# Mutations in a nanobody designed against RelE

The target was RelE, the toxin of a bacterial addiction module, or toxin-antitoxin pair.

Target sequence: MLKLIVTKQFESDFKKIPLEIKKITEIFLNSLKENPFDDNLKIKKLKGLNGNYWRLKVNFHYRLIYSITKDSIILHRIRHRKDIYRDF

Starting nanobody (VHH) sequence: EVQLVESGGGLVQAGGSLRLSCAASGFTISNYLATWYRQAPGKEREWVAAIDGNGNTAYADSVKGRFTISRDNSKNTVYLQMNSLKPEDTAVYYCNVNNTNIDEPDVEYWGQGTQVTVSS

Modelled complex:
Amino acid sequence: MLKLIVTKQFESDFKKIPLEIKKITEIFLNSLKENPFDDNLKIKKLKGLNGNYWRLKVNFHYRLIYSITKDSIILHRIRHRKDIYRDF
Amino acid sequence: EVQLVESGGGLVQAGGSLRLSCAASGFTISNYLATWYRQAPGKEREWVAAIDGNGNTAYADSVKGRFTISRDNSKNTVYLQMNSLKPEDTAVYYCNVNNTNIDEPDVEYWGQGTQVTVSS
């Protein structure tokens, strides 16, 4: 089971999102820790970025950006899809 | 043709139970995030519960312990079991599904809604 590392940016983002999205995000974070490549997780590797960055669709409107190391998942952002790449 | 159809609503006394169904046709919902919302007249739509493709669930605090969301992929259907119903649960209940596959176009479907009325 991989460790979750929460960045300052992710903490700030998480406070701002609707309660519904917080709870759905927690569901997906538990799945990522157990198997980050589970076929039921709809993930996409972000190309053109320096690092091992991935994006997960939380629901129709919200996206999660994270990176994967050999023992950890690093949470970077959780935002509305219109804002997910702003200043990234 | 793609459809989501809610059913199972009706009139029930407080303390009673109802089971709502959300049946999909024209597509397979097995890996979709499914969500129930409700809306009473003159109020904003309220999130109720969600279930992901792996069967993980989440609930609004107002329904936790009383409502259970589930899915049966063999029937292409999502359910909401509502127990210990209260008059404040009176609303039209809507089913929403969306695919979570990033490599596919974003897709979101809504049902037409089913009325739940809880009398005191």
């Amino acid at each position: 089971m991989l460790k979750l590392i929460v960045t300052k940016q992710f903490e700030s983002d998480f406070k701002k999102i609707p309660l519904e999205i917080k709870k759905i995000t927690e569901i997906f974070l538990n799945s990522l820790k157990e198997n980050p490549f589970d076929d039921n997780l709809k993930i996409k590797k972000l190309k053109g970025l320096n690092g091992n960055y991935w994006r997960l669709k939380v629901n129709f409107h919200y996206r999660l950006i994270y990176s994967i190391t050999k023992d950890s998942i690093i949470l970077h952002r959780i935002r509305h899809r219109k804002d997910i790449y702003r200043d990234f | 043709e793609v459809q989501l159809v809610e059913s199972g609503g009706g009139l029930v006394q407080a303390g009673g139970s109802l089971r709502l169904s959300c049946a999909a046709s024209g597509f397979t919902i097995s890996n979709y995030l499914a969500t129930w919302y409700r809306q009473a007249p003159g109020k904003e739509r309220e999130w109720v519960a969600a279930i992901d493709g792996n069967g993980n669930t989440a609930y609004a605090d107002s329904v936790k312990g009383r409502f259970t969301i589930s899915r049966d992929n063999s029937k292409n259907t999502v359910y909401l079991q509502m127990n210990s119903l209260k008059p404040e649960d009176t609303a039209v209940y809507y089913c929403n599904v969306n695919n979570t596959n990033i490599d596919e176009p974003d897709v979101e479907y809504w049902g037409q809604g089913t009325q739940v009325t809880v009398s005191s």

The site included a helical face running from E20 to E34, with hydrophobic I24, I27 and F28, and a stretch from D38 to K44. Beside these lay strand residues R55 to N59 and R63, and loop residues including F60 and R81. Both chains are numbered sequentially, rather than by an antibody scheme.

The starting nanobody met the helical face mainly through its framework and CDR2, while CDR3 reached the strands and loops. All structures and binding outcomes here were computed, and none was measured. Each mutant was made from the best design so far and compared with it.

## L33H and I102Y

The mutant combining L33H in CDR1 with I102Y in CDR3 was predicted to bind far more weakly than the starting design. Nanobody L33 had rested against target I24 and N59, and I102 against target I43. The mutant could not be placed reliably, so its contacts were unknown. A polar histidine may have suited I24 poorly, or tyrosine may have been too bulky, but the effects could not be separated. Neither mutation was kept.

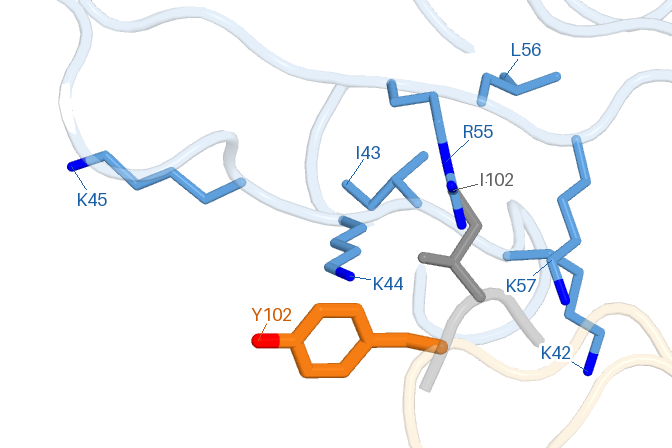
I102Y near target K42 to K45 and R55 to K57, with the old side chain gray, the new one orange and target residues blue. Each close-up shows one of several predicted models, with close polar atoms joined by dashes; the text follows the consensus of the predictions, so the two can differ.

## I102E

On its own, I102E was predicted to improve binding. Where isoleucine had contacted target I43, glutamate lay along K42 to K44 and R55 to K57. It formed a salt bridge with R55, a hydrogen bond to the K57 backbone and a backbone-to-backbone hydrogen bond with K42. Nanobody N99 lost its hydrogen bonds to K57, while the backbones of N101 and E104 gained them. An acid probably suited this lysine- and arginine-rich surface better than a hydrocarbon did. This mutant became the best design so far.

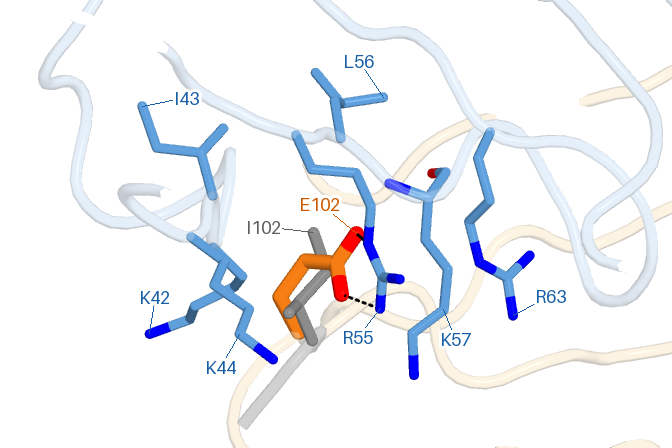
I102E with target K42, I43, K44, R55, L56, K57 and R63.

## N56W

N56W, in CDR2, was predicted to destabilize the complex severely. The asparagine had lain against I27 on the target's helical face, and no dependable binding mode emerged with tryptophan. The large ring may have been hard to accommodate among the neighbors it had in this design. The mutation was set aside.

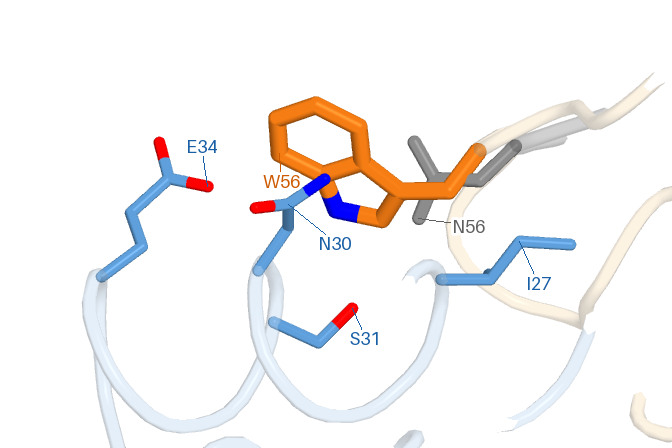
N56W beside target I27, N30, S31 and E34.

## V107T

Predicted binding was essentially unchanged by V107T in CDR3. Valine and the similarly shaped threonine both only grazed target F60, so the added hydroxyl apparently had little to gain or disturb. Valine was retained.

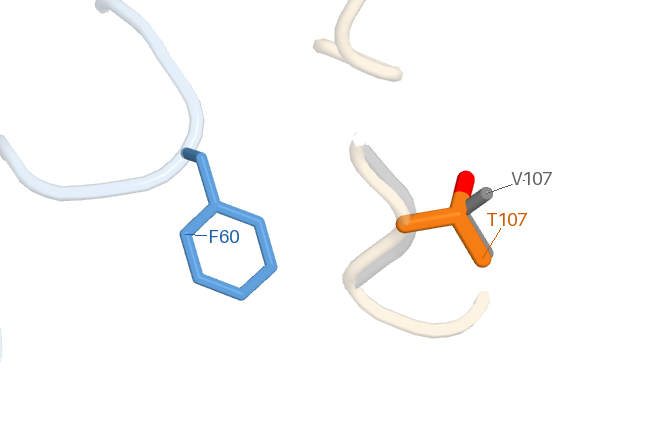
V107T and target F60.

## T100Y

With T100Y in CDR3, the nanobody was predicted to bind much more weakly. The threonine had made only faint contact with target L41, K42, K57 and V58, and the mutant's placement was uncertain. Lying close to both stretches of the target, this position may have lacked room for an aromatic ring. The mutation was discarded.

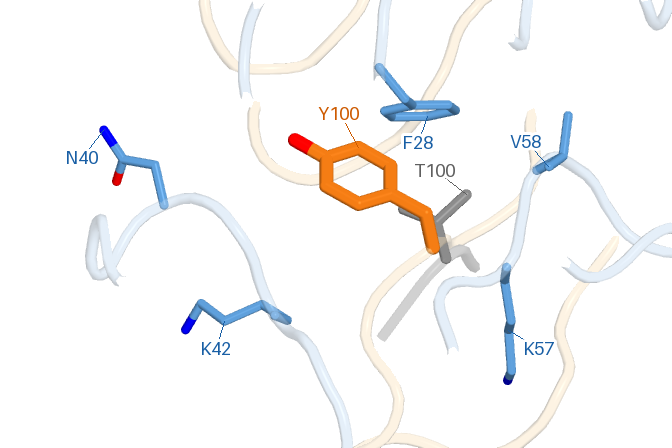
T100Y among target F28, N40, K42, K57 and V58.

## L33F and N98I

Together, L33F in CDR1 and N98I in CDR3 were predicted to impair binding greatly. Nanobody L33 had contacted target I24 and N59, while N98 had touched N59 and F60 and hydrogen-bonded to the F60 backbone. No reliable complex was obtained. An isoleucine side chain cannot make that hydrogen bond, and phenylalanine needs more space than leucine, so either could have contributed. Both were dropped.

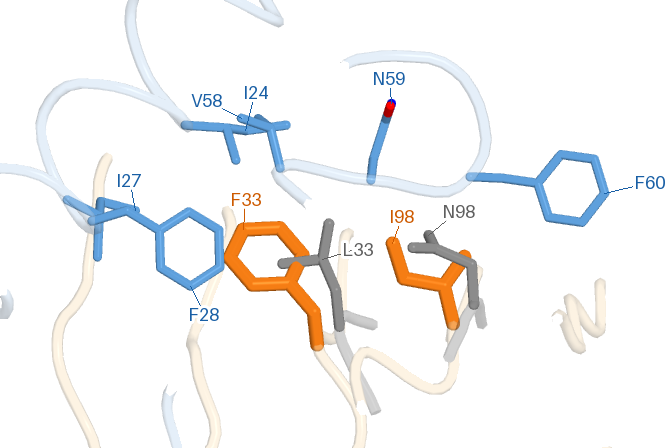
L33F and N98I with target I24, I27, F28, V58, N59 and F60.

## D106Q

A large loss of predicted binding followed D106Q in CDR3. The aspartate had formed salt bridges with target K57, R63 and R81 while resting against F60. Glutamine is longer and uncharged, and the mutant found no well-defined position on the target. This suggested that the basic cluster favored a compact anion, and D106 stayed.

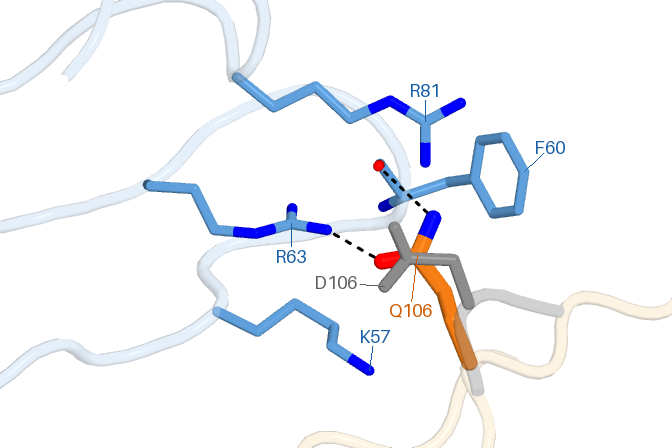
D106Q with target K57, F60, R63 and R81.

## N54S

The CDR2 mutant N54S was predicted to bind about as tightly as the best design so far. Asparagine had touched and hydrogen-bonded to target N40, which the shorter serine hardly reached. That interaction therefore seemed to contribute little in this design. The mutation was not adopted.

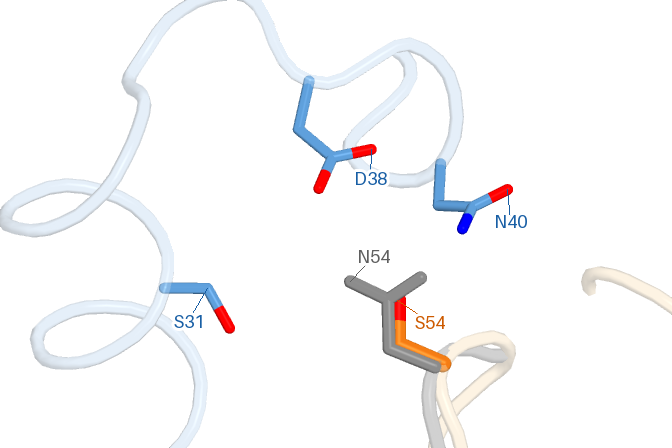
N54S near target S31, D38 and N40.

## D106G

D106G was predicted to destabilize the complex. Glycine lost the salt bridges to target K57, R63 and R81 and remained only marginally in contact with K57 and F60. Nanobody E102 also lost its backbone hydrogen bond with target K42. New hydrogen bonds, from nanobody N54 to target D38 and from the D103 backbone to target K57, apparently did not make up for these losses. Aspartate was retained.

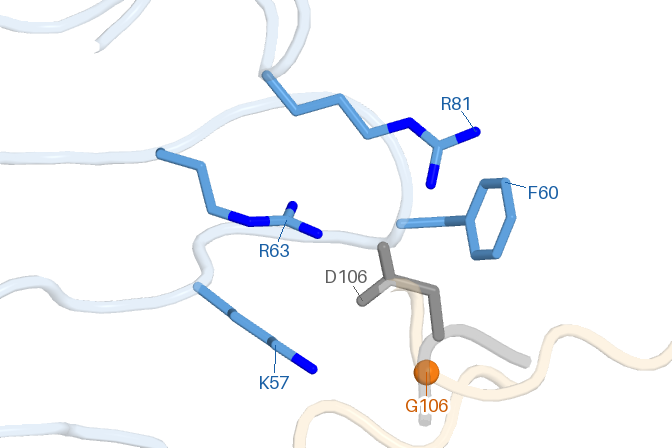
D106G with target K57, F60, R63 and R81.

## N54S and D106E

Pairing N54S with D106E was predicted to weaken binding sharply. The mutations altered the residues that met target N40 and the K57, R63 and R81 cluster, respectively, and the resulting complex was too uncertain to interpret. Because N54S alone had been neutral, D106E was the likelier cause, although it was not tested alone. Glutamate preserves the charge but extends it by a methylene group, so reach probably mattered as well. The pair was rejected.

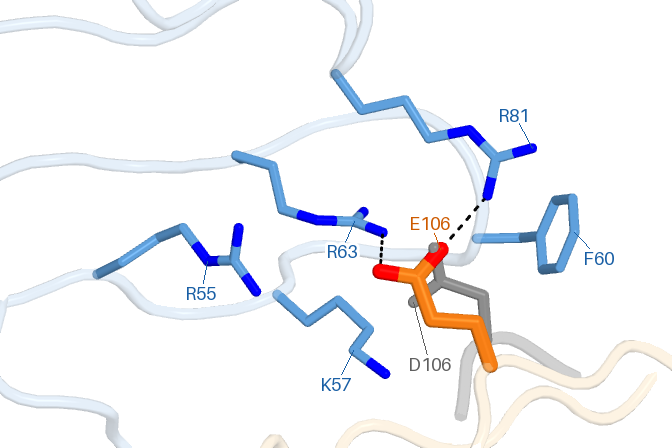
D106E with target R55, K57, F60, R63 and R81.

## D52L and N56W

The CDR2 double mutant carrying D52L and N56W was predicted to bind more tightly. Aspartate had only skimmed target I27 and F28, whereas leucine settled against both, a more natural match for these nonpolar side chains. Position 56 exchanged its contact with I27 for a tryptophan lying across target N30, S31 and E34, with a hydrogen bond to S31. Nanobody N54 switched its hydrogen bonding from target N40 to S31 and D38, and framework Y37 lost its hydrogen bond to target E20.

Since N56W alone had been strongly unfavorable, the tryptophan appeared to depend on the neighboring leucine. D52L was not tested alone, so its share of the gain remained unknown. Both mutations joined I102E in the best design so far.

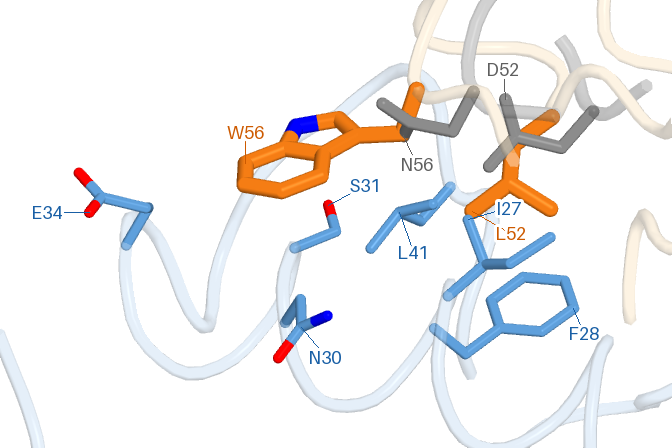
D52L and N56W with target I27, F28, N30, S31, E34 and L41.

## L33F and D106S

The combination of L33F and D106S was predicted to destabilize the complex greatly. Nanobody F33 kept leucine's contact with target I24 and added V58 and N59. S106, however, made no salt bridges and scarcely reached target K57, F60, R63 and R81. Hydrogen bonds from nanobody W56, N101 and E102 were also lost, although N99 gained one. Removal of the aspartate fitted the earlier losses at position 106, but L33F could not be excluded as a cause. Neither mutation was carried forward.

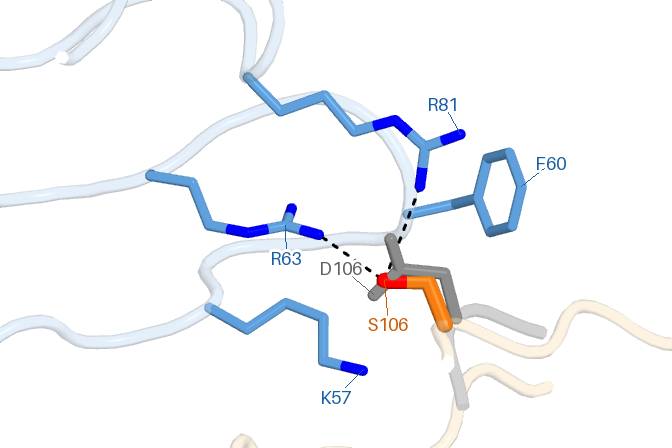
D106S with target K57, F60, R63 and R81.

## D106Y

Much weaker binding was predicted for D106Y. The aspartate's salt bridges to target K57, R63 and R81 were impossible for a neutral, bulky ring, and no credible arrangement of the complex emerged. Any stacking that tyrosine might have offered target F60 did not appear to compensate. D106 was again kept.

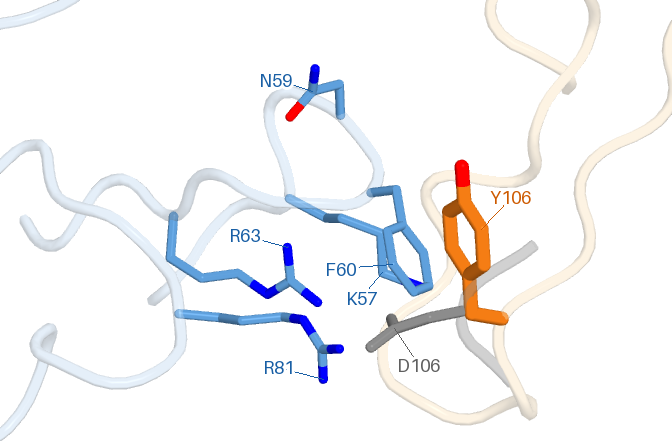
D106Y with target K57, N59, F60, R63 and R81.

## A50V and N98S

A50V in CDR2, combined with N98S in CDR3, was predicted to impair binding. Nanobody A50 had lightly brushed target I27. Valine instead contacted I24, while nanobody L33 moved from I24 to F28. S98 touched target F60 but lacked the asparagine's contact with N59 and its hydrogen bond to the F60 backbone. The shorter serine may have fallen short of that backbone, or valine may have displaced L33. Framework Y37 and D61 gained polar interactions with target E20 and K23, yet the pair was not kept.

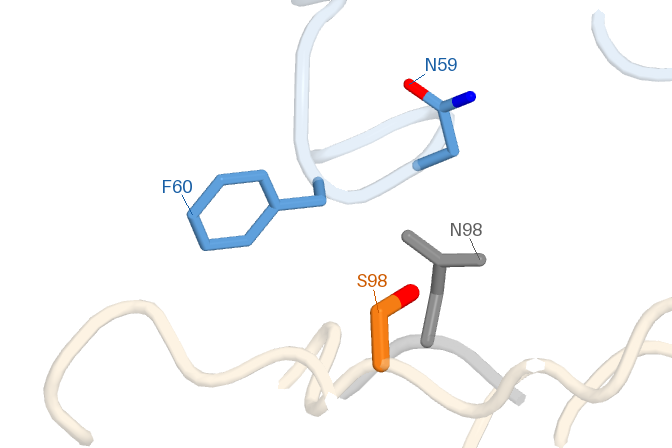
N98S beside target N59 and F60.

## T100G

T100G left predicted binding about the same. Threonine had by now come to rest against target K57, whereas glycine made no consistent contact, and the nanobody shifted on the target. CDR1 residues N31 and Y32 gained contacts around target F28, N40 and K42, while nanobody N54 lost those with D38, N40 and L41. These changes may have offset one another. Threonine was retained.

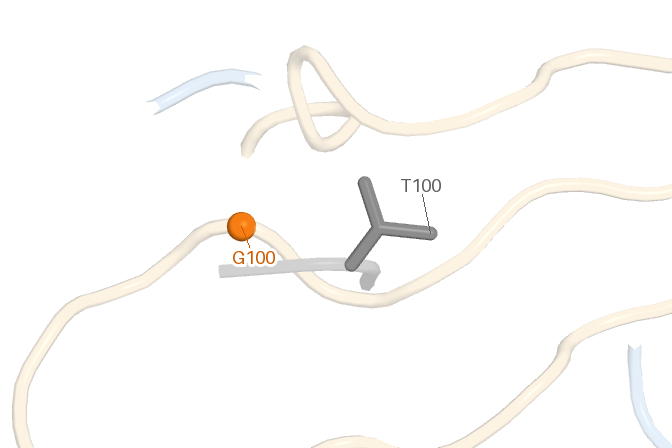
T100G, with the old binder superimposed on the new pose and no target residue close enough to be drawn.

## V107A

V107A was predicted to stabilize the complex. Like valine, alanine made only glancing contact with target F60. Elsewhere, nanobody N31 gained hydrogen bonding to target N40, and W56 lost its hydrogen bond to target S31. The local contacts did not explain the gain. A smaller side chain may have let CDR3 settle differently, which would also fit the neutral result for the valine-sized threonine. The mutation was kept.

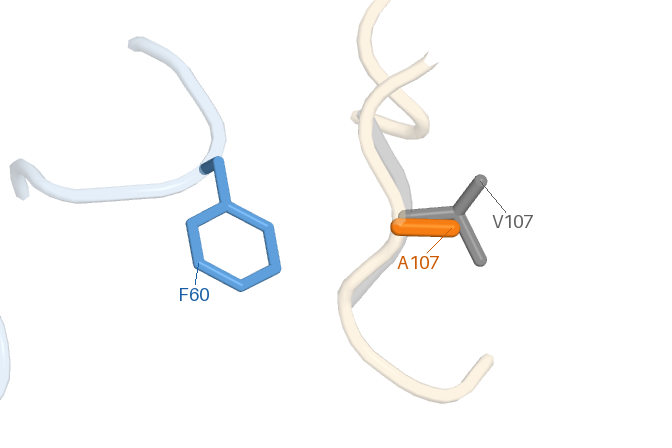
V107A and target F60.

## Final design

The best design overall carried D52L, N56W, I102E and V107A. It was predicted to bind far more tightly than the starting nanobody, although its modelled interface was only moderately certain.

Final sequence: EVQLVESGGGLVQAGGSLRLSCAASGFTISNYLATWYRQAPGKEREWVAAILGNGWTAYADSVKGRFTISRDNSKNTVYLQMNSLKPEDTAVYYCNVNNTNEDEPDAEYWGQGTQVTVSS

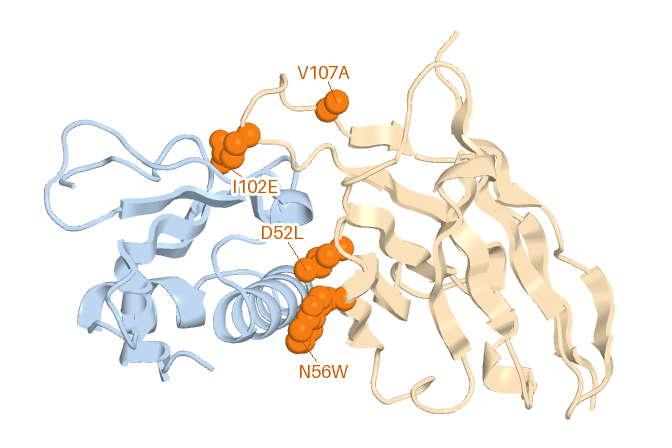
The final complex, with the target pale blue, the nanobody pale orange and side chains that differ from the start shown as orange spheres.

## What RelE favors in a binder

The predictions favored acidic CDR3 residues against the target's basic surface. Nanobody E102 paired with target R55 and hydrogen-bonded to the K42 and K57 backbones, while D106 engaged K57, R63 and R81. Position 106 appeared to need aspartate specifically, since every mutant that replaced it, even with glutamate, was predicted to bind more weakly.

On the helical face, the predictions favored nanobody L52 against target I27 and F28 together with W56 across N30, S31 and E34. They argued against introducing that tryptophan while D52 remained. Nanobody L33, against target I24 and N59, and N98, hydrogen-bonded to the target F60 backbone, seemed best left in place, though both were changed only in double mutants.

Nanobody position 54 tolerated serine in the design where it was tested alone, and position 107 did best with the small alanine. Position 100 accepted threonine or glycine, but the predictions weighed strongly against tyrosine there.